The binder, a nanobody, covered the strand face of small ribosomal subunit protein bS6c from Florideophyceae, along with a neighbouring loop and part of the C-terminal tail. This surface mixed hydrophobic side chains with several charged ones.

Target sequence: MFLNTYEIVYILRPNTTEKVNLEIVSEYKNLIKKNGGYDICVQHRGRRHLSYNIKQYYDAIYVQMTFKGNGQMIGMIEKSMKFNEYIIRYLTTRQDKVIEPTITV

Starting nanobody: EVQLVESGGGLVQAGGSLRLSCAASGSIFTPLAMGWYRQAPGKQRVVVASIRLFGSTKYSNSVKGRFTISRDNAKNTVYLQMNSLKPEDTAVYYCWLLDMGGDRYWGQGTQVTVSS

Co-folded model of the target and the binder:
């Protein structure tokens, strides 16, 4: 089976405890494993200031996760993240390609 | 809204150097990636280089070893240092940005012309 390398960067609420953060990361690692993903690497990038905020200034907790997977797996992970109340934002890109500036139709 | 403003293009002799800059302004959610593509006359546009939020870079084969991409996250600015320029590097160079909200932005382009 041929898989691609993906990077998911996701951003957690700043008031989330370290224990909850680790549980969230573990949940997504397990989801990847259950669906045949592998070479999972997680980097906890820590609390960082957000460059975007015209109404109020705040931080968030950044997690960088890379793994071998496929597009169906990405769809499943992103659907789960969309409904996770602790995740403010997430974005998935192919790590093994130069990022394309345009969206295919 | 969000604007990307490129600068640093121009005419240069083969073997010379140019440094392109692209500054992003407006309400941008943290840029996940910034980069450059180019379009030569009569050709399809091609990706040149990209740089991710945490510093990972990727280059097209035609520019590896000659071009260096970098970013200044405090200024939301991406740079392209172009060394050892060749006539085939002649193109309009466009910067682009992908923010953490999934929104994509493009600049107006800057002309780079390399004469022999």
């Amino acid at each position: 089976m041929f898989l691609n390398t993906y990077e998911i960067v996701y951003i957690l609420r700043p008031n989330t405890t370290e224990k909850v953060n680790l549980e969230i990361v573990s949940e997504y690692k397990n989801l990847i494993k259950k669906n045949g993903g592998y070479d999972i690497c997680v980097q906890h990038r820590g609390r960082r200031h957000l460059s975007y905020n015209i109404k109020q200034y705040y931080d968030a907790i950044y997690v960088q996760m890379t793994f071998k997977g496929n597009g169906q797996m990405i769809g499943m992970i992103e659907k789960s993240m969309k409904f996770n109340e602790y995740i403010i934002r997430y974005l998935t890109t192919r790590q093994d390609k130069v990022i394309e500036p345009t969206i295919t139709v | 809204e969000v604007q990307l403003v490129e600068s640093g293009g121009g005419l240069v002799q083969a073997g010379g150097s140019l440094r392109l800059s692209c500054a992003a302004s407006g309400s941008i959610f943290t840029p996940l990636a910034m980069g450059w593509y180019r379009q030569a006359p009569g050709k399809q546009r091609v990706v040149v280089a990209s740089i991710r939020l945490f510093g990972s870079t990727k280059y097209s084969n035609s520019v590896k070893g000659r071009f260096t991409i970098s970013r200044d996250n405090a200024k939301n600015t991406v740079y392209l240092q172009m060394n050892s320029l060749k006539p085939e590097d002649t193109a309009v160079y466009y910067c682009w940005l992908l923010d953490m909200g999934g929104d994509r932005y493009w600049g107006q382009g800057t002309q780079v012309t390399v004469s022999s």

All structures and binding effects here came from computation, not from experiment. Numbering is sequential along each chain and follows no antibody scheme.

At the start, binder Phe54 in CDR2 lay against target Val9, Arg45, Tyr62 and Gln64. Binder Phe29 in CDR1 met target Tyr52 and Arg89, while Met100 in CDR3 covered a patch around target Ile11 and Leu91. Each candidate was made from the best design so far, the working design, and compared with it.

## Candidate 1

Replacing lysine 58 with arginine, methionine 100 with serine and arginine 104 with threonine appeared to compromise predicted binding. No reliable pose emerged. Serine is too small and polar to cover the hydrophobic patch as binder Met100 had, which is a plausible cause, but the three replacements were not separated.

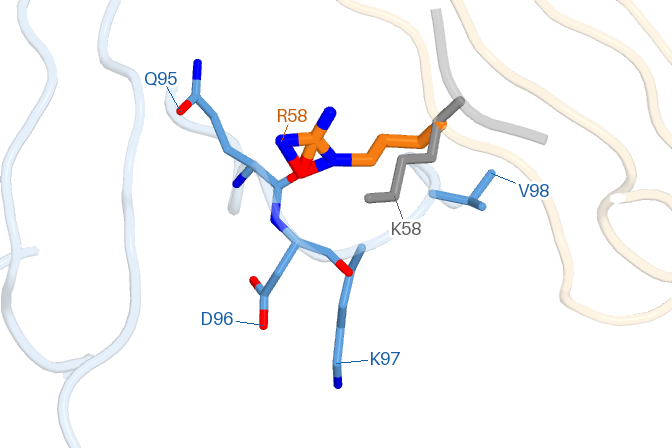
Lysine 58 to arginine, with the old side chain gray, the new one orange, and target Gln95, Asp96, Lys97 and Val98 blue. Throughout, dashed lines are the polar contacts of just the one model drawn; only those that persist from model to model count as bonds in the text.

## Candidate 2

With phenylalanine 29 to tyrosine, serine 50 to leucine and glycine 102 to asparagine, the modelled interface was about as good as the working design's. Binder Tyr29 kept the ring's packing, reached target Ile54 and hydrogen-bonded to target Arg89. Binder Leu50 and Asn102 settled against target Val98 and Leu91, respectively. The added contacts brought no clear advantage, and the replacements were dropped.

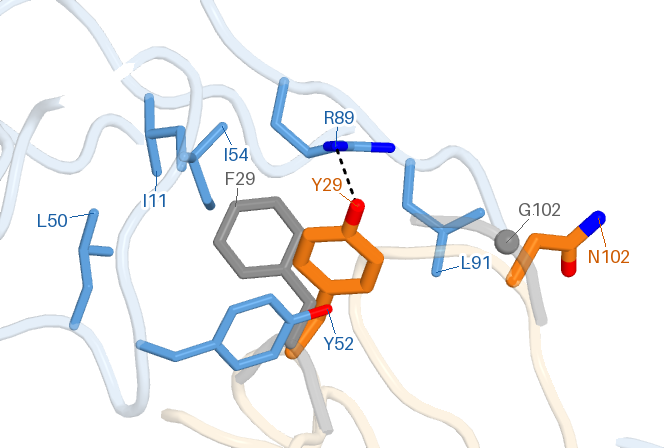
Phenylalanine 29 to tyrosine and glycine 102 to asparagine, with target Tyr52, Ile54, Arg89 and Leu91.

## Candidate 3

Isoleucine 28 to leucine with arginine 52 to glutamine was predicted to be detrimental to binding. The binder could not be placed with confidence. Its Arg52 had formed a salt bridge with target Glu7 and hydrogen bonds to target Thr93 and the Arg94 backbone. Losing that network probably mattered more than changing the peripheral Ile28.

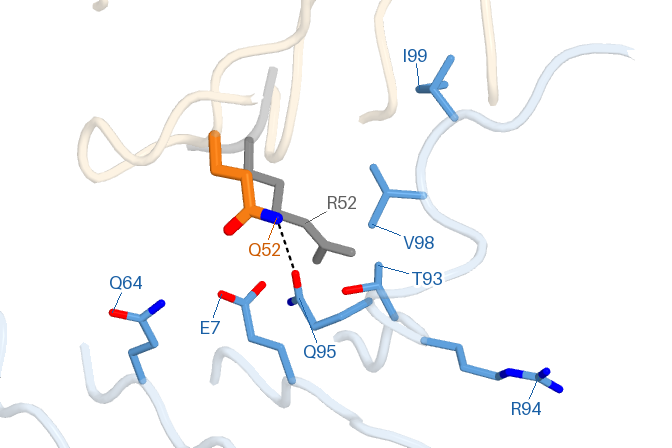
Arginine 52 to glutamine, with target Glu7, Thr93, Arg94 and Gln95.

## Candidate 4

Alanine 33 to tyrosine with serine 50 to tyrosine appeared to boost predicted binding. Both small residues had only grazed the target's tail. Now binder Tyr33 lay against target Val98 and hydrogen-bonded to Gln95, while binder Tyr50 rested on target Ile99. The rings probably filled empty space, though neither could be credited alone. Both were carried forward.

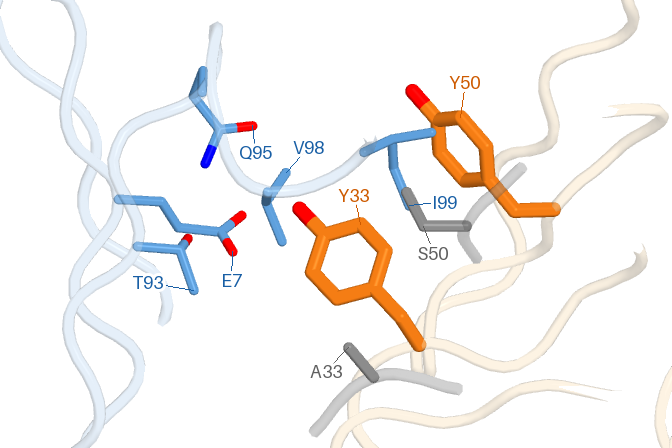
Alanine 33 and serine 50 to tyrosine, with target Gln95, Val98 and Ile99.

## Candidate 5

For tyrosine 50 to arginine, the modelled interface was likely far worse than the working design's. The tyrosine had covered target Ile99, and with arginine no dependable pose was found. A flexible, charged side chain is presumably a poor partner for that hydrophobic residue.

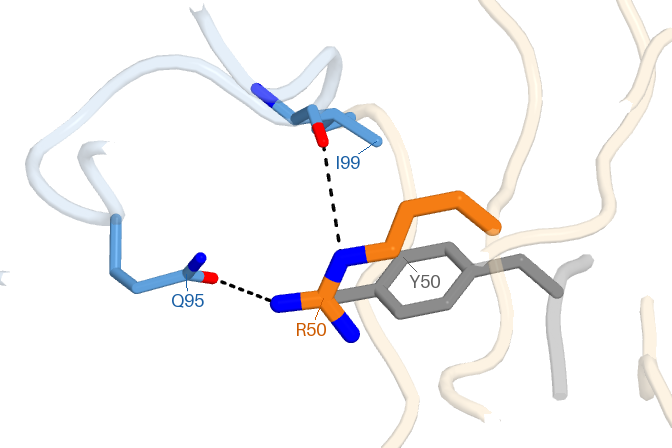
Tyrosine 50 to arginine, with target Gln95 and Ile99.

## Candidate 6

Threonine 30 to glycine, leucine 32 to asparagine and tyrosine 50 to serine were together predicted to weaken binding. Binder position 30 lost its hydrogen bonds to target Ser51 and Tyr62, position 32 let go of target Val9, and the pose shifted. Binder Ser50 still touched target Ile99 and bonded to its backbone, apparently without making up the difference.

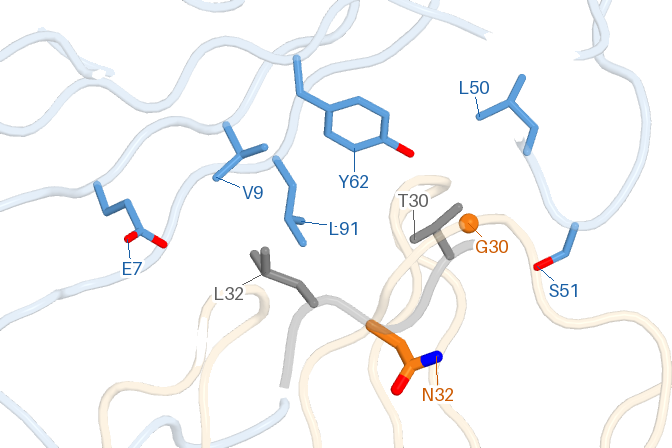
Threonine 30 to glycine and leucine 32 to asparagine, with target Val9, Ser51 and Tyr62.

## Candidate 7

Changing threonine 30, lysine 58 and glycine 101 all to aspartate appeared to strengthen predicted binding. Binder Asp101 formed a salt bridge with target Arg89, which the glycine had hardly reached. Binder Asp30 kept the bonds to target Ser51 and Tyr62 and added one from its own backbone to Ser51. Position 58 had no lasting contact before or after. The new charge pair was a likely contributor, though not isolated. All three were kept.

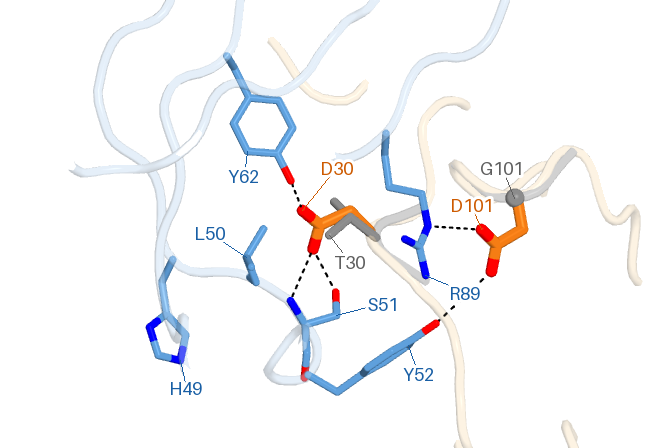
Threonine 30 and glycine 101 to aspartate, with target Ser51, Tyr62 and Arg89.

## Candidate 8

With tyrosine 33 to valine, the computed interface looked far poorer than the working design's. The tyrosine had been hydrogen-bonding to target Glu7 and Gln95 and leaning on Val98 and Ile99. Valine held none of these, probably for lack of reach, and some binder framework contacts with the tail also disappeared.

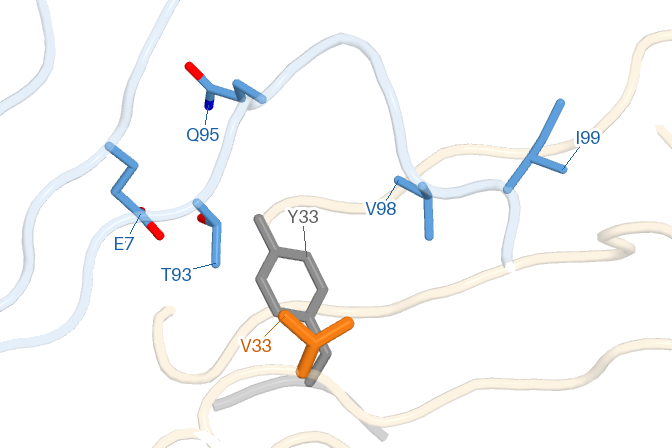
Tyrosine 33 to valine, with target Glu7, Gln95, Val98 and Ile99.

## Candidate 9

Phenylalanine 54 to leucine was predicted to be highly detrimental to binding. Leucine still touched target Arg45 and Gln64 but lost Val9, Arg48 and Tyr62. Hydrophobicity alone seemed insufficient here. A broad, flat ring can lie against arginine and tyrosine side chains in a way that a branched one cannot.

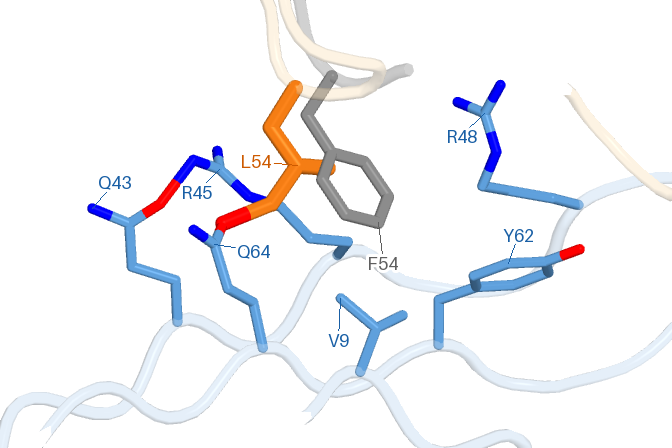
Phenylalanine 54 to leucine, with target Val9, Arg45, Arg48, Tyr62 and Gln64.

## Candidate 10

Phenylalanine 29 to valine, arginine 52 to tyrosine and aspartate 101 to tyrosine appeared to compromise predicted binding severely. The model gave no trustworthy pose. Binder Arg52 was by then only brushing target Gln95, so the likelier causes were the loss of binder Phe29's broad packing and of the salt bridge to target Arg89.

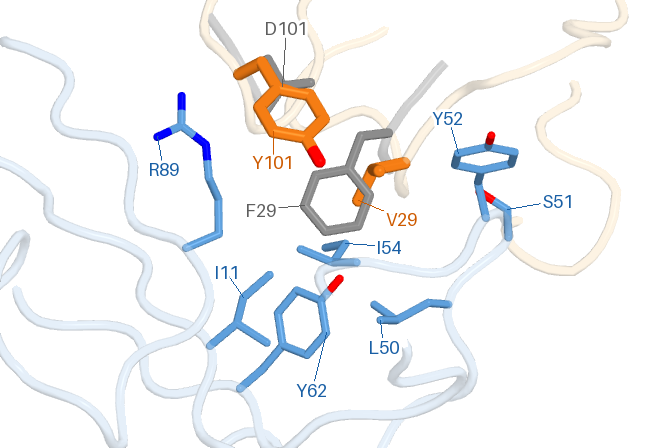
Phenylalanine 29 to valine and aspartate 101 to tyrosine, with target Ile11, Leu50, Tyr52 and Arg89.

## Candidate 11

For proline 31 to threonine with arginine 104 to tyrosine, the modelled interface was likely much worse than the working design's. Binder position 104 traded a hydrogen bond to the target Val98 backbone for packing against Pro101, and binder Arg45 lost its backbone pairing with target Ile103. Binder Pro31 had made little contact, but its rigidity may have helped shape CDR1.

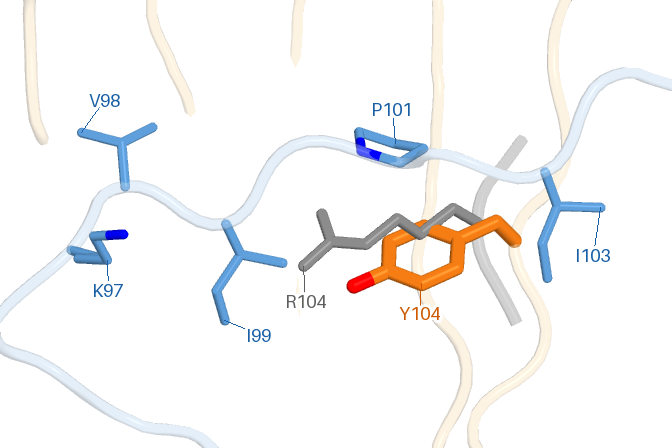
Arginine 104 to tyrosine, with target Val98, Pro101 and Ile103.

## Candidate 12

Isoleucine 28 to glutamine was predicted to be strongly beneficial for binding. Like the isoleucine, the glutamine only skimmed the target near Ser51 and Tyr52. Nearby, binder Phe29 exchanged target Tyr52 for Ile88, binder Leu32 regained target Leu91, and binder Asp30 lost hydrogen bonds. The loop may have settled differently, but the contacts did not explain so large a gain. This became the working design.

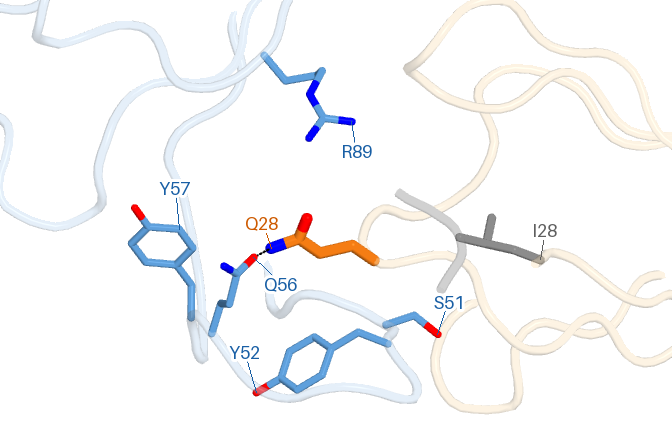
Isoleucine 28 to glutamine, with the old binder laid onto the new pose beside target Ser51, Tyr52 and Arg89.

## Candidate 13

Phenylalanine 54 to methionine with aspartate 101 to glutamine appeared to reduce predicted binding sharply. Of the ring's partners, methionine retained only target Arg45. Binder Gln101 hydrogen-bonded to target Tyr52 instead of pairing with Arg89. Either loss could have contributed.

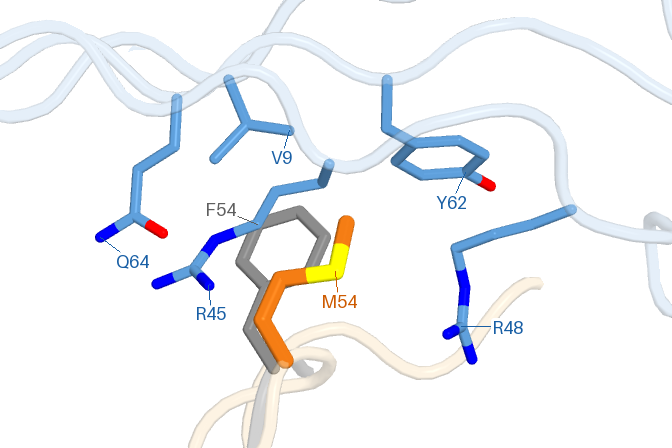
Phenylalanine 54 to methionine, with target Val9, Arg45, Arg48 and Tyr62.

## Candidate 14

With leucine 53 to aspartate, the computed interface fell far below the working design's. The aspartate gained a salt bridge with target Arg48 but gave up the packing against Tyr62. The pose moved, and binder Phe29 left target Ile11, Leu50 and Ile88. The charge pair apparently could not repay the lost hydrophobic contact.

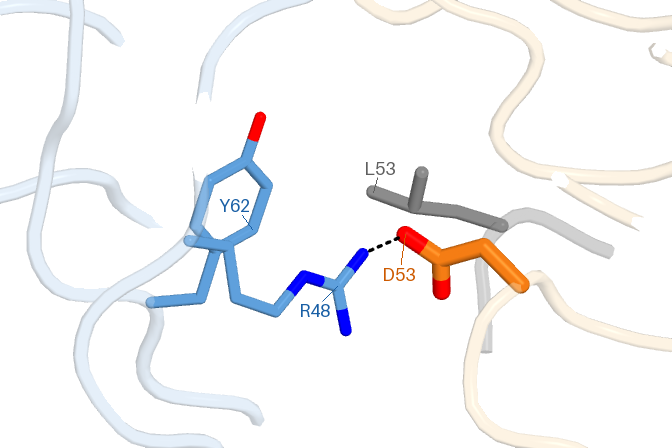
Leucine 53 to aspartate, with target Arg48 and Tyr62.

## Candidate 15

Phenylalanine 29 to leucine with tyrosine 50 to leucine was predicted to be very harmful to binding. Binder Leu29 made a backbone hydrogen bond to target Ser51 but lost the ring's contacts with Ile11, Leu50, Ile88 and Arg89. The binder's own Leu50 still met target Ile99, which pointed to position 29 without proving it.

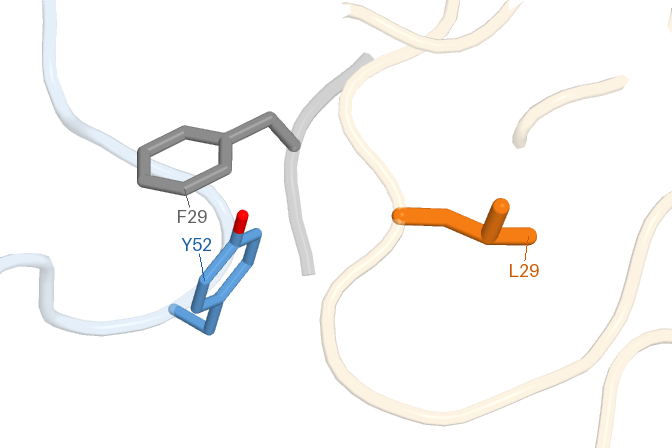
Phenylalanine 29 to leucine, with the old binder laid onto the new pose beside target Tyr52.

## Candidate 16

Tyrosine 50 to threonine with phenylalanine 54 to leucine appeared to impair predicted binding greatly. Binder Thr50 stayed against target Ile99. Binder Leu54 picked up target Gln43 but again missed Val9, Arg48 and Tyr62, and that replacement alone had already caused a large drop.

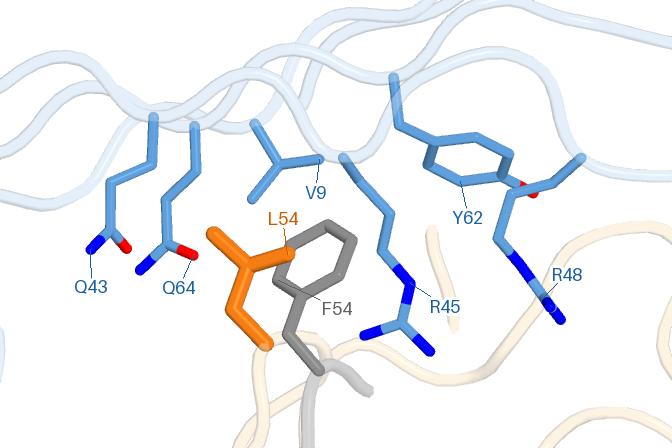
Phenylalanine 54 to leucine, with target Val9, Gln43, Arg45 and Tyr62.

## Candidate 17

For phenylalanine 54 to glutamate with tryptophan 96 to phenylalanine, the modelled interface was likely far worse than the working design's. No convincing pose remained. Target Arg45 and Arg48 might seem to invite an acid, but glutamate probably could not replace the ring's packing. Shrinking binder Trp96, which had touched target Ile99, may have added to the cost.

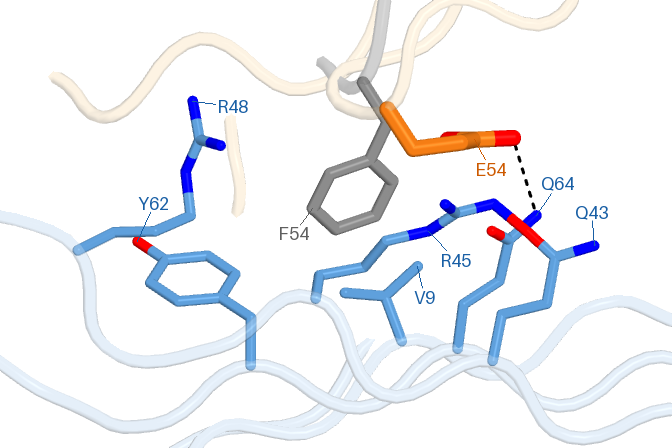
Phenylalanine 54 to glutamate, with target Val9, Arg45, Arg48 and Tyr62.

## Candidate 18

Aspartate 99 to isoleucine was predicted to be highly detrimental to binding. Both side chains scarcely reached target Leu91, so direct contacts did not explain it. Binder Phe29 lost target Ile11, Leu50 and Ile88, suggesting an indirect effect, perhaps through loop shape.

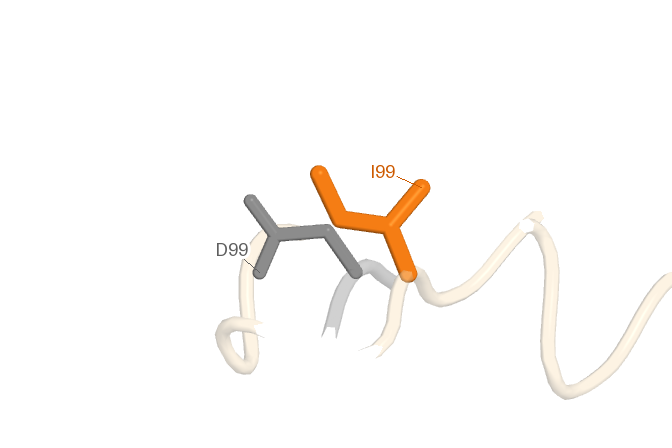
Aspartate 99 to isoleucine, with no target residue close enough to be drawn.

## Candidate 19

Tyrosine 33 to lysine appeared to damage predicted binding badly. The ring had rested on target Val98 and Ile99, whereas lysine found no stable partner, and binder Gln44 lost target Thr102 and Thr104. Taken with the valine result, this suggested that neither length nor hydrophobicity alone could stand in for tyrosine.

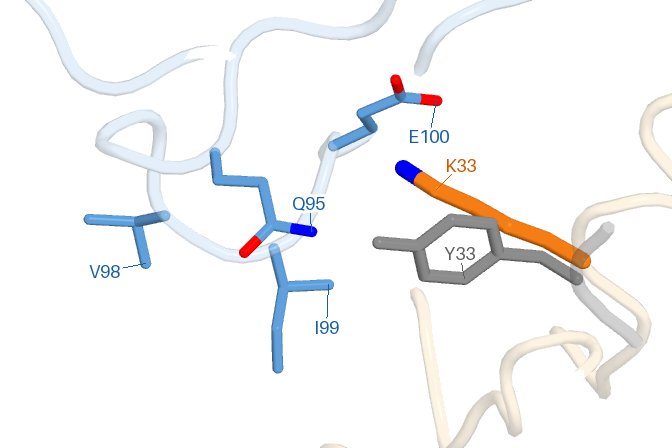
Tyrosine 33 to lysine, with target Gln95, Val98, Ile99 and Glu100.

## What the predictions favored

Candidate 12 was the best overall, with a confidently modelled interface and far better predicted binding than the start. It carried isoleucine 28 to glutamine, alanine 33 and serine 50 to tyrosine, and threonine 30, lysine 58 and glycine 101 to aspartate.

Final sequence: EVQLVESGGGLVQAGGSLRLSCAASGSQFDPLYMGWYRQAPGKQRVVVAYIRLFGSTDYSNSVKGRFTISRDNAKNTVYLQMNSLKPEDTAVYYCWLLDMDGDRYWGQGTQVTVSS

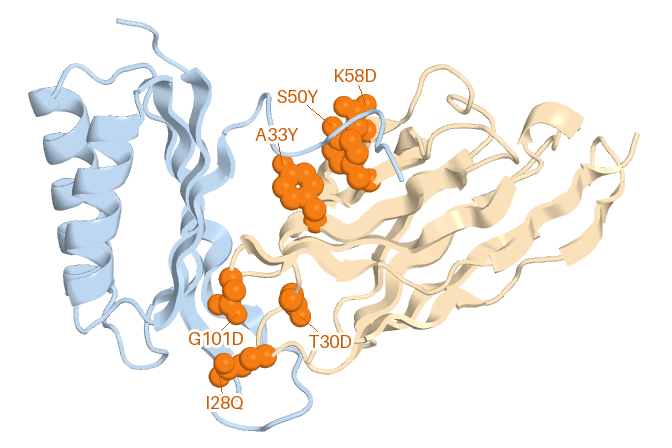
The whole final complex, with the target pale blue, the binder pale orange and side chains that differ from the start as orange spheres.

On the strand face, the predictions favored aromatic rings at binder positions 29 and 54, the first near target Ile11 and Arg89 and the second spanning target Val9, Arg45, Arg48 and Tyr62. Binder Leu32, Leu53, Leu98 and Met100 supplied hydrophobic support, an aspartate at 101 paired with target Arg89, and glutamine was preferred to isoleucine at 28.

Along the tail, they favored binder tyrosines at 33 and 50 over target Val98 and Ile99. Binder Tyr37, Arg45, Val47 and Arg104 held the tail's backbone through hydrogen bonds.

They argued against non-aromatic replacements at binder positions 33 and 54 (and probably 29), positive charge at 33 or 50, and trading hydrophobic packing for a salt bridge at 53. They also favored keeping binder Asp99, even though it hardly touched the target.